# Fitting an antibody to a zinc protease domain protein

An arginine stood out on one loop of the target, an ATP-dependent zinc protease domain-containing protein. In the starting model, aspartates on the light chain of an antibody Fv met its positive charge, while the heavy chain laid aromatic rings across a set of strands.

Target sequence: MFKKKTAGLVEPITLINGKNQITVLGKFDTGAQRTSIDKTLFEKLKLKSIGEVEVKNIHGTSKRPLAELVLIIKGKRLAARVNVADRSLRKFKVLIGRSTIFNNFIVDITKSHNSPLVGDLNESLRNWGKR

Starting antibody: VH: QVQLVQSGAEVKKPGASVKVSCKAFGYTLTDFSIHWVRQAPGQGLEWVGWIFPIEGFANYAQKFQGRVTMTRDTSISTAYMELSRLRSDDTAVYYCARPSEGVPGFAIWGQGTMVTVSS VL: DIQMTQSPSSVSASVGDRVTIACRASESVDNDLNWYQQRPGKAPQLLIYAASKLHSGVPSRFSGSGSGTDFTLTINSLQPEDFATYYCQQSFPPPYTFGGGTKLEIK

Predicted starting complex, target first:
């Protein structure tokens, strides 16, 4: 059964590696191809690197580790291969890209999540172009 | 040395099920995903799905959804693929494979298991 | 699903020749592109990962290039042991689809 759930721009994301589990707010970004997690989540979840993807920028080539984990988003459990980025200065430690959105979610930019963790949603909207 | 060793060849009738095993040697099964790939005689490679042995959670290519189940038993370092409601076009060699640390491609392959479905 | 198209489906070449095999993805896969060699009756073996990186033990006559949607495997100075079928595969995102294969015959 192929049901697409509707997700807002910010949703709780549960990340699972065996017994290690963390829930944080994540940003849906249809402009990003890859789902990314912050390096601190990689460390806390005790994930293993299975390789790298190369990202070109004006400073040269940046290499990002790849990891595999389970995501729960809006009650949907997904096996995913994600890249690991330094998001220490970013509002959201998880970025959900098109690779995770495709076939799973419809993104409704008019929705926001009102949870205790969404207290920073308004700050995210104010920082919309800063990336 | 790191190795994946699969169960032996199987002959099945249409409508039956088959369960192929893939035993891991030389590493901890839960450290890497296990992928299943099949190859019909004279044909190319087809990705069936993958399992994360640490969680026991699997996802499948849409073509196999509802007919395939991937499991594992960590106590004997073994992953399994079960395919049900077999038909003649399921005749193939079935491989298990995994990535390696630092190498996202399938660096390690099992030897393959021939499954023949004939009436 | 991302579809992977290989060309040609077969090629005949002589020992010492340079052979080029193309692989095209229906959508960008960045550099998450792998190449495999499969000899008759054997499991596939990884040749190249991340589009251009040689796997351990692979001879330097093999090389890969490309990113995004268009990729190439090149064999410089073809050797008799190189007759096999070659497959590309994307590993972003699942399902991790393969190209249709290129059979290399040495003549």
């Amino acid at each position: 059964m192929f049901k697409k759930k509707t997700a807002g721009l910010v949703e709780p994301i549960t990340l699972i590696n065996g017994k290690n589990q963390i829930t944080v707010l994540g940003k849906f970004d249809t402009g990003a191809q890859r789902t990314s997690i912050d390096k601190t989540l990689f460390e806390k979840l005790k994930l293993k690197s299975i390789g790298e993807v190369e990202v070109k920028n004006i400073h040269g080539t940046s290499k990002r580790p790849l990891a595999e984990l389970v995501l729960i988003i809006k009650g949907k459990r997904l096996a995913a291969r994600v890249n690991v980025a330094d998001r220490s200065l970013r509002k959201f430690k998880v970025l959900i890209g098109r690779s995770t959105i495709f076939n799973n979610f419809i993104v409704d930019i008019t929705k926001s999540h009102n949870s205790p963790l969404v207290g920073d949603l308004n700050e995210s909207l104010r920082n919309w172009g800063k990336r | 040395q790191v190795q994946l060793v699969q169960s032996g060849a199987e002959v099945k009738k249409p409508g039956a099920s088959v369960k192929v095993s893939c035993k891991a040697f030389g590493y901890t099964l839960t450290d890497f995903s296990i992928h299943w790939v099949r190859q019909a005689p004279g044909q190319g490679l087809e990705w069936v799905g993958w399992i994360f042995p640490i969680e026991g959670f699997a996802n499948y290519a849409q073509k196999f959804q509802g007919r395939v189940t991937m499991t594992r038993d960590t106590s004997i370092s073994t992953a399994y693929m079960e395919l049900s409601r077999l038909r003649s076009d399921d005749t193939a060699v079935y491989y298990c494979a995994r990535p390696s640390e630092g190498v996202p491609g399938f660096a390690i392959w099992g030897q393959g298991t021939m499954v023949t479905v004939s009436s | 699903d991302i579809q992977m198209t290989q060309s040609p489906s077969s090629v005949s070449a002589s020992v010492g020749d340079r052979v080029t095999i193309a692989c095209r993805a229906s959508e960008s896969v960045d550099n998450d592109l792998n190449w495999y060699q499969q000899r008759p009756g054997k499991a596939p073996q990884l040749l190249i990962y991340a589009a251009s990186k040689l796997h351990s033990g692979v001879p330097s006559r093999f090389s890969g290039s490309g990113s995004g949607t268009d990729f190439t495997l090149t064999i410089n100075s073809l050797q008799p042991e190189d007759f096999a079928t070659y497959y590309c595969q994307q590993s972003f995102p699942p399902p991790y689809t393969f190209g249709g294969g290129t059979k290399l015959e040495i003549k």

All structures and outcomes here came from computation rather than experiment. Numbering runs sequentially along each chain, not by an antibody scheme. Antibody residues are labelled heavy or light; the rest, like that arginine, R34, belong to the target. Each variant was compared with its parent, the best design up to that point.

## 1. Heavy E55→D, E101→L and V103→T, light N31→I

Carrying these four mutations, the antibody was predicted to attach about as firmly as before, and the parent stayed. The shorter heavy D55 gave up packing against N17, G18 and V70 and a hydrogen bond to the G18 backbone, but formed a salt bridge with R77. Heavy L101 settled against S49, heavy T103 kept the backbone bond to I50, and light I31 remained peripheral. Gains and losses may have cancelled.

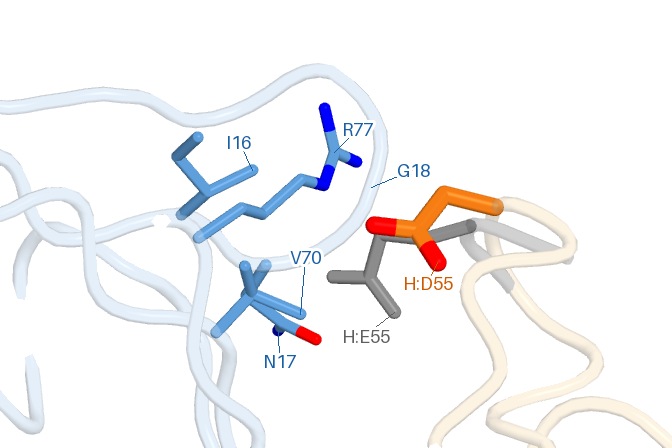
Heavy E55→D near N17, G18, V70 and R77, with the old side chain gray, the new one orange and target residues blue. Dashes in these pictures mark polar contacts in a single prediction; the text goes by what most predictions agree on, which may be fewer bonds.

## 2. Heavy F57→Y

For heavy F57→Y, the predicted outcome was a loss of affinity. The added hydroxyl bonded to the R77 backbone, and the ring kept V70, R77 and A79 but lost L78. Nearby, heavy E55 traded its G18 hydrogen bond for a salt bridge with R77. These shifts may have cost more than the new bonds returned.

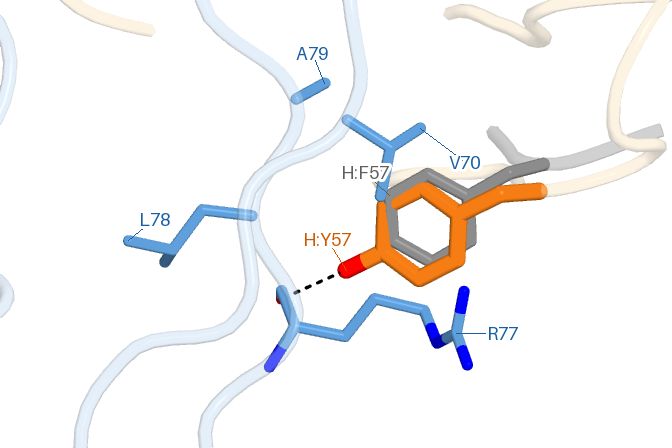
Heavy F57→Y beside V70, R77, L78 and A79.

## 3. Heavy E101→N

Following heavy E101→N, the modelled antibody bound about as strongly as before, leaving the parent in place. The glutamate had only grazed S49, and the asparagine merely brushed S49, I50 and G51, so the charge apparently mattered little. Heavy G102 gained a backbone bond to I50, while light F92 slipped off R34.

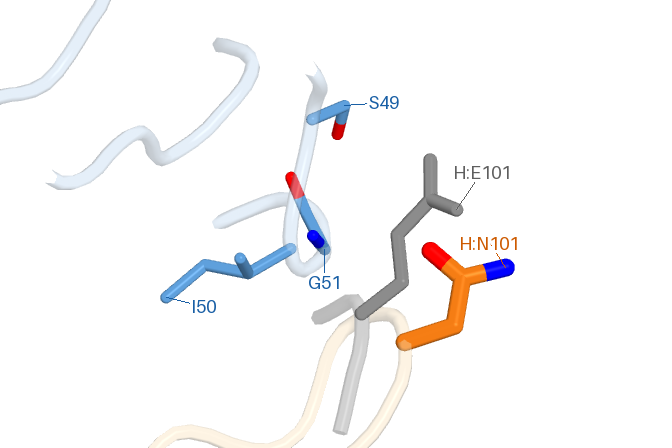
Heavy E101→N near S49, I50 and G51, with the old binder laid onto the new pose.

## 4. Light F92→D

The mutation evaluated here was light F92→D, and it gave a far looser predicted binder than the parent. The phenylalanine, in CDR-L3, had rested against Q33, R34 and S99. An acid near R34 might look attractive, but the variant could not be placed reliably on the target. Losing the ring's broad surface is a plausible cause.

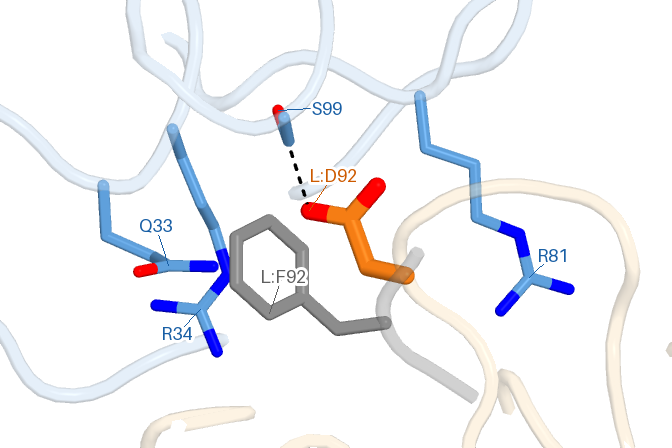
Light F92→D with Q33, R34, R81 and S99.

## 5. Heavy S33→R, F52→I, E101→N and G102→M

Against the parent, this four-mutation variant lost heavily on predicted affinity. No trustworthy complex emerged. Heavy S33 had hydrogen-bonded to E68, and heavy F52 had covered E68, L69, V70 and A79, whereas the other two positions hardly reached the target. A long arginine may have crowded E68, or isoleucine may have covered too little, but the effects could not be separated.

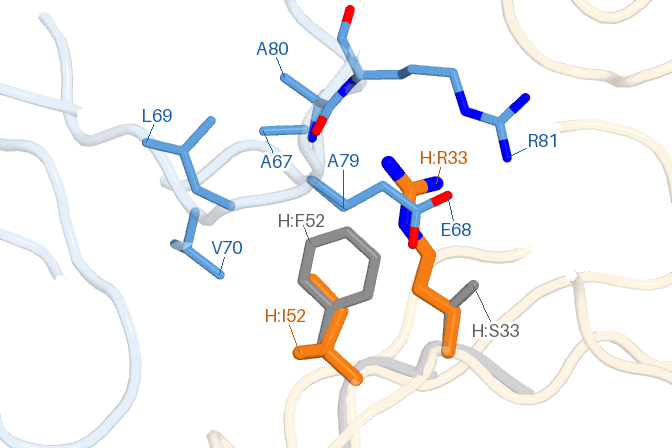
Heavy F52→I and S33→R near E68, L69, V70 and A79, with the variant laid onto the earlier design's pose.

## 6. Heavy I54→N, F57→Y, E101→N and G102→E

As far as predicted binding went, these four mutations were beneficial, and the variant became the parent. Heavy N54 kept the isoleucine's contact with G18 and added a hydrogen bond to N17, which a hydrocarbon side chain cannot make. Heavy Y57 bonded to the R77 backbone, this time without surrendering L78. Heavy N101 and E102 only skimmed the stretch around I50.

Elsewhere, heavy P99 gained contact with I50, heavy D31 lost its K48 salt bridge, and heavy N59 let go of A79. No single mutation can take the credit. Alone, the tyrosine had hurt and heavy N101 had been neutral, so their surroundings may have mattered.

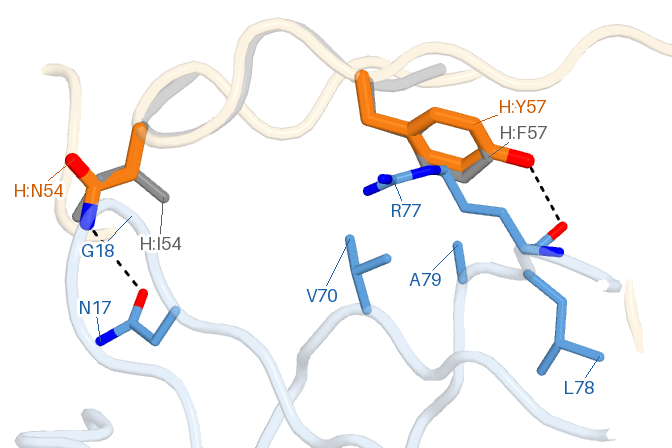
Heavy F57→Y and I54→N with N17, G18, V70, R77, L78 and A79.

## 7. Light Y96→E

With light Y96→E, the antibody was expected to attach less firmly. The parent's tyrosine lay just at the edge of R81. The glutamate formed a salt bridge with that arginine, and the backbone of light S91 gained a hydrogen bond to it. These contacts did not explain the decline, though pulling a charge out of water can cost more than a salt bridge repays.

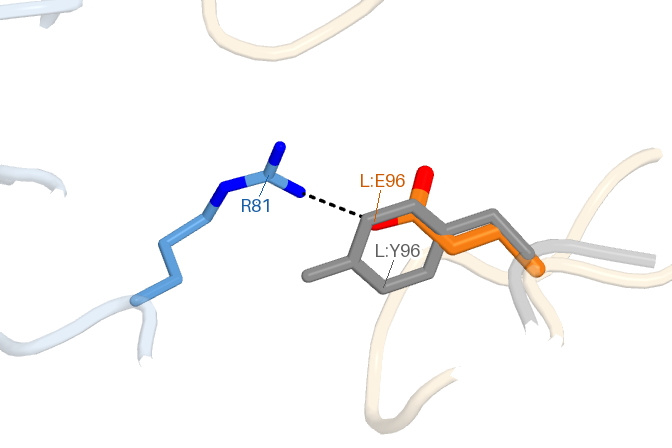
Light Y96→E next to R81.

## 8. Light P94→H

The prediction for light P94→H was a large loss of affinity. Proline had made only faint contact with A79 and N103, while histidine pressed against A79, so the contacts offered no explanation. Proline restricts the backbone, and it may have held CDR-L3 in a useful shape.

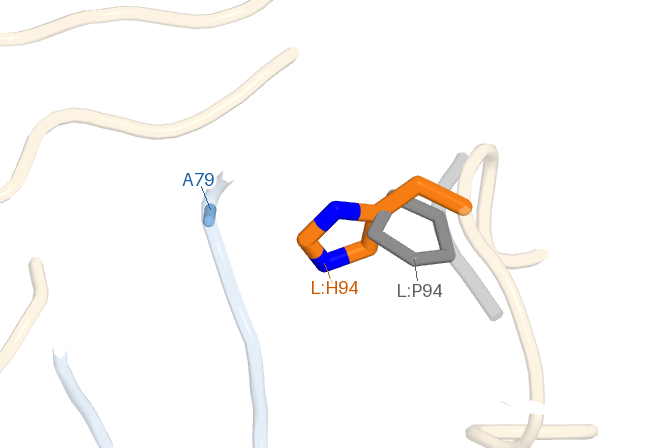
Light P94→H next to A79.

## 9. Light P93→V

After light P93→V, the modelled antibody bound more strongly, and it became the parent. The proline had leaned on F102; valine reached both F102 and S99. The backbone of light S28 also gained a hydrogen bond to R98, although light D30 lost contact with Q33. A small, branched hydrophobic side chain seemed to fit this patch better.

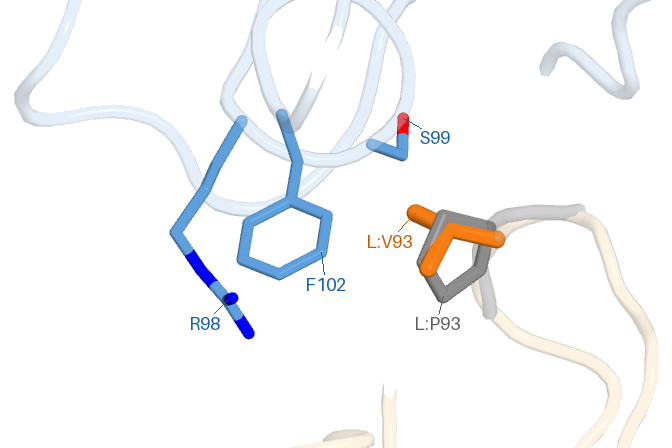
Light P93→V with R98, S99 and F102.

## 10. Light S91→Q

Here it was light S91→Q under evaluation, and the result was a looser predicted binder than the parent. Where serine had scarcely met R81, glutamine lay against it and bonded to it through its own backbone. However, hydrogen bonds vanished between heavy N101 and G51, heavy P104 and R81, and light S28 and R98. The larger side chain may have nudged both chains out of position.

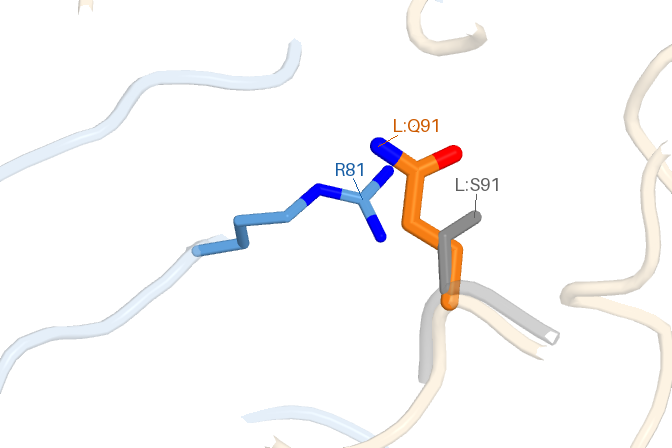
Light S91→Q beside R81.

## 11. Heavy S33→K, F52→W and Y57→R, light N31→T

Set against the parent, the variant with these four mutations lost by a wide margin on computed affinity. It had no dependable placement on the target. The replaced residues had supplied hydrogen bonds from heavy S33 to E68 and light N31 to R34, along with the aromatic cover over V70 and A79. Crowding near E68 or repulsion between heavy R57 and the target's R77 could have contributed.

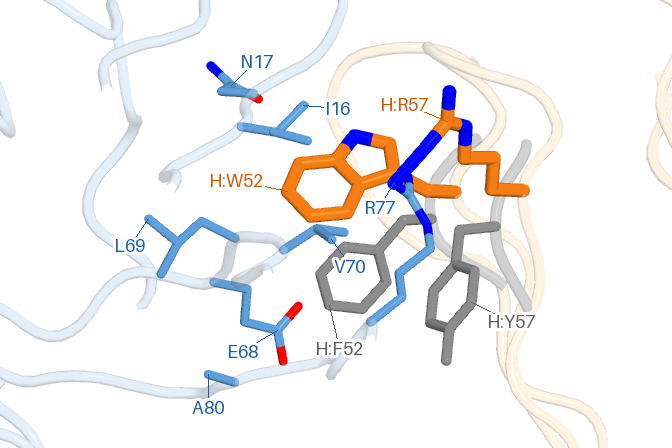
Heavy F52→W and Y57→R near E68, L69, V70 and R77.

## 12. Light S28→Q, D30→H, N31→E and F92→D

For predicted binding, this set of four mutations was severely detrimental. The model found no convincing complex. In the parent, light D30 had formed a salt bridge with R34, light N31 had hydrogen-bonded to it, and the light S28 backbone had bonded to R98. Light F92 had covered Q33, R98 and S99. Its replacement by aspartate had already been very damaging alone and may have sufficed here.

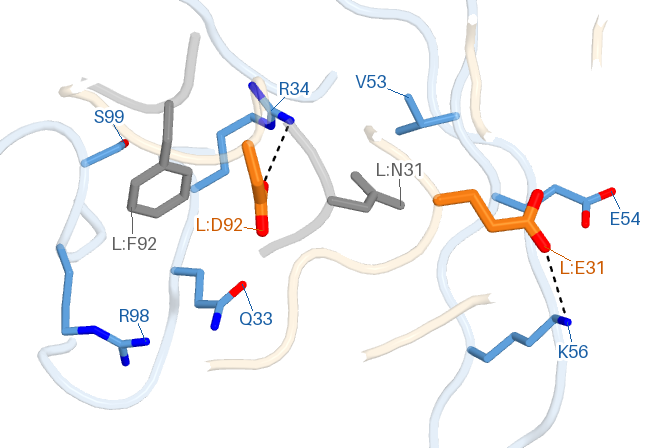
Light F92→D and N31→E with Q33, R34, E54, R98 and S99.

## 13. Heavy N101→F

Bearing heavy N101→F, the antibody was predicted to attach far less firmly. The ring lay against S49, but the backbone bond to G51 disappeared. Heavy P99 left I50 and light N31 lost its bond to R34, although heavy V103 gained a backbone bond to I50. Since glutamate, asparagine and, in combination, leucine had been tolerated here, the bulky ring may have displaced CDR-H3.

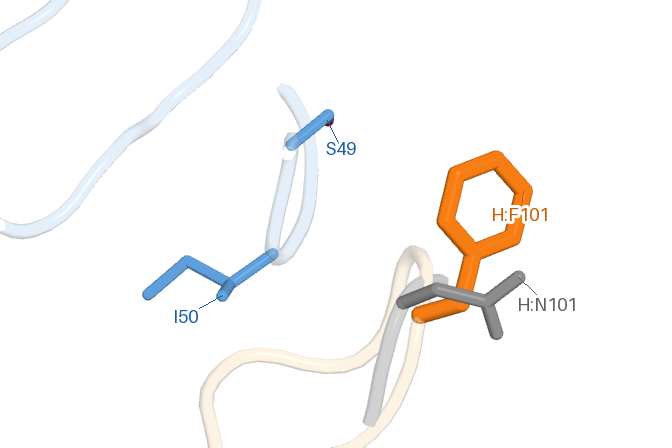
Heavy N101→F beside S49 and I50.

## 14. Heavy W50→M

For heavy W50→M, the predicted outcome was a gain of affinity, and the mutation was kept. Tryptophan had touched both E68 and A79, whereas methionine retained only A79. The contacts alone did not account for the gain, but a slimmer, flexible side chain may have let the surfaces settle together more easily.

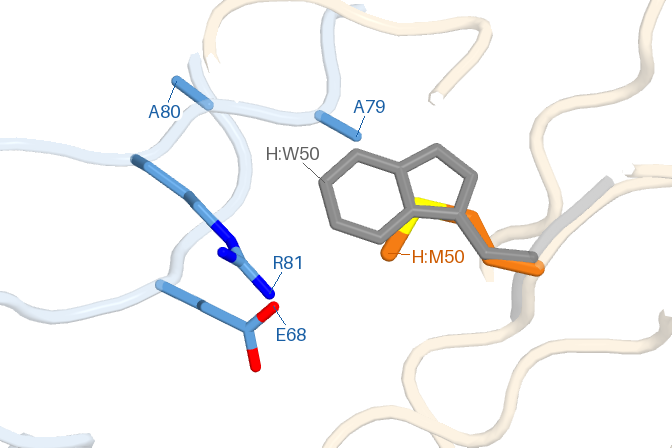
Heavy W50→M with E68, A79, A80 and R81.

## What this target wants from a binder

Variant 14 was the best design, with far better predicted binding than the start and a confidently modelled interface. It combined heavy W50→M, I54→N, F57→Y, E101→N and G102→E with light P93→V.

Final antibody: VH: QVQLVQSGAEVKKPGASVKVSCKAFGYTLTDFSIHWVRQAPGQGLEWVGMIFPNEGYANYAQKFQGRVTMTRDTSISTAYMELSRLRSDDTAVYYCARPSNEVPGFAIWGQGTMVTVSS VL: DIQMTQSPSSVSASVGDRVTIACRASESVDNDLNWYQQRPGKAPQLLIYAASKLHSGVPSRFSGSGSGTDFTLTINSLQPEDFATYYCQQSFVPPYTFGGGTKLEIK

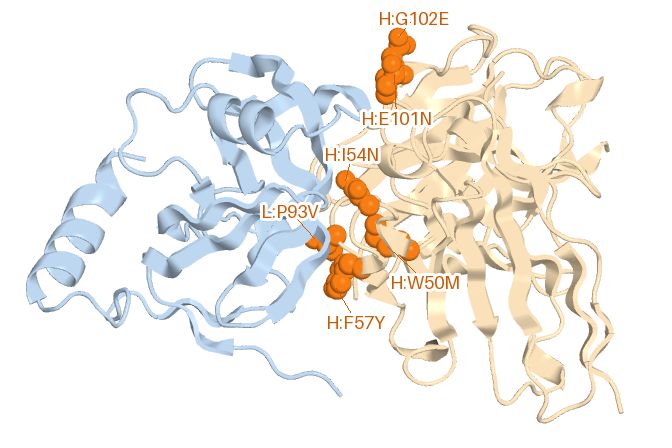
The whole final complex, with the target pale blue, the binder pale orange and side chains that differ from the start as orange spheres.

On the heavy chain, the predictions favored aromatic cover over V70 and A79 from F52 and Y57, with methionine rather than tryptophan at position 50. Polar partners surrounded that patch: a small heavy S33 for E68, heavy N54 for N17 and heavy E55 for the G18 backbone. Several of these were changed only in groups, so their individual worth remained uncertain.

On the light chain, the favored design met R34 with the acids D30 and D32 and the amide N31. It placed an aromatic ring at light 92 against Q33, R98 and S99, used valine at light 93 against S99 and F102, and kept proline at light 94.

The predictions argued against acids at light 92 and 96, glutamine at light 91 and phenylalanine at heavy 101, and more tentatively against long basic side chains at heavy 33. Adding side-chain contacts to R81 did not pay in either variant that did so. Overall, they favored side chains that fitted their own patch while leaving the neighboring loops well seated.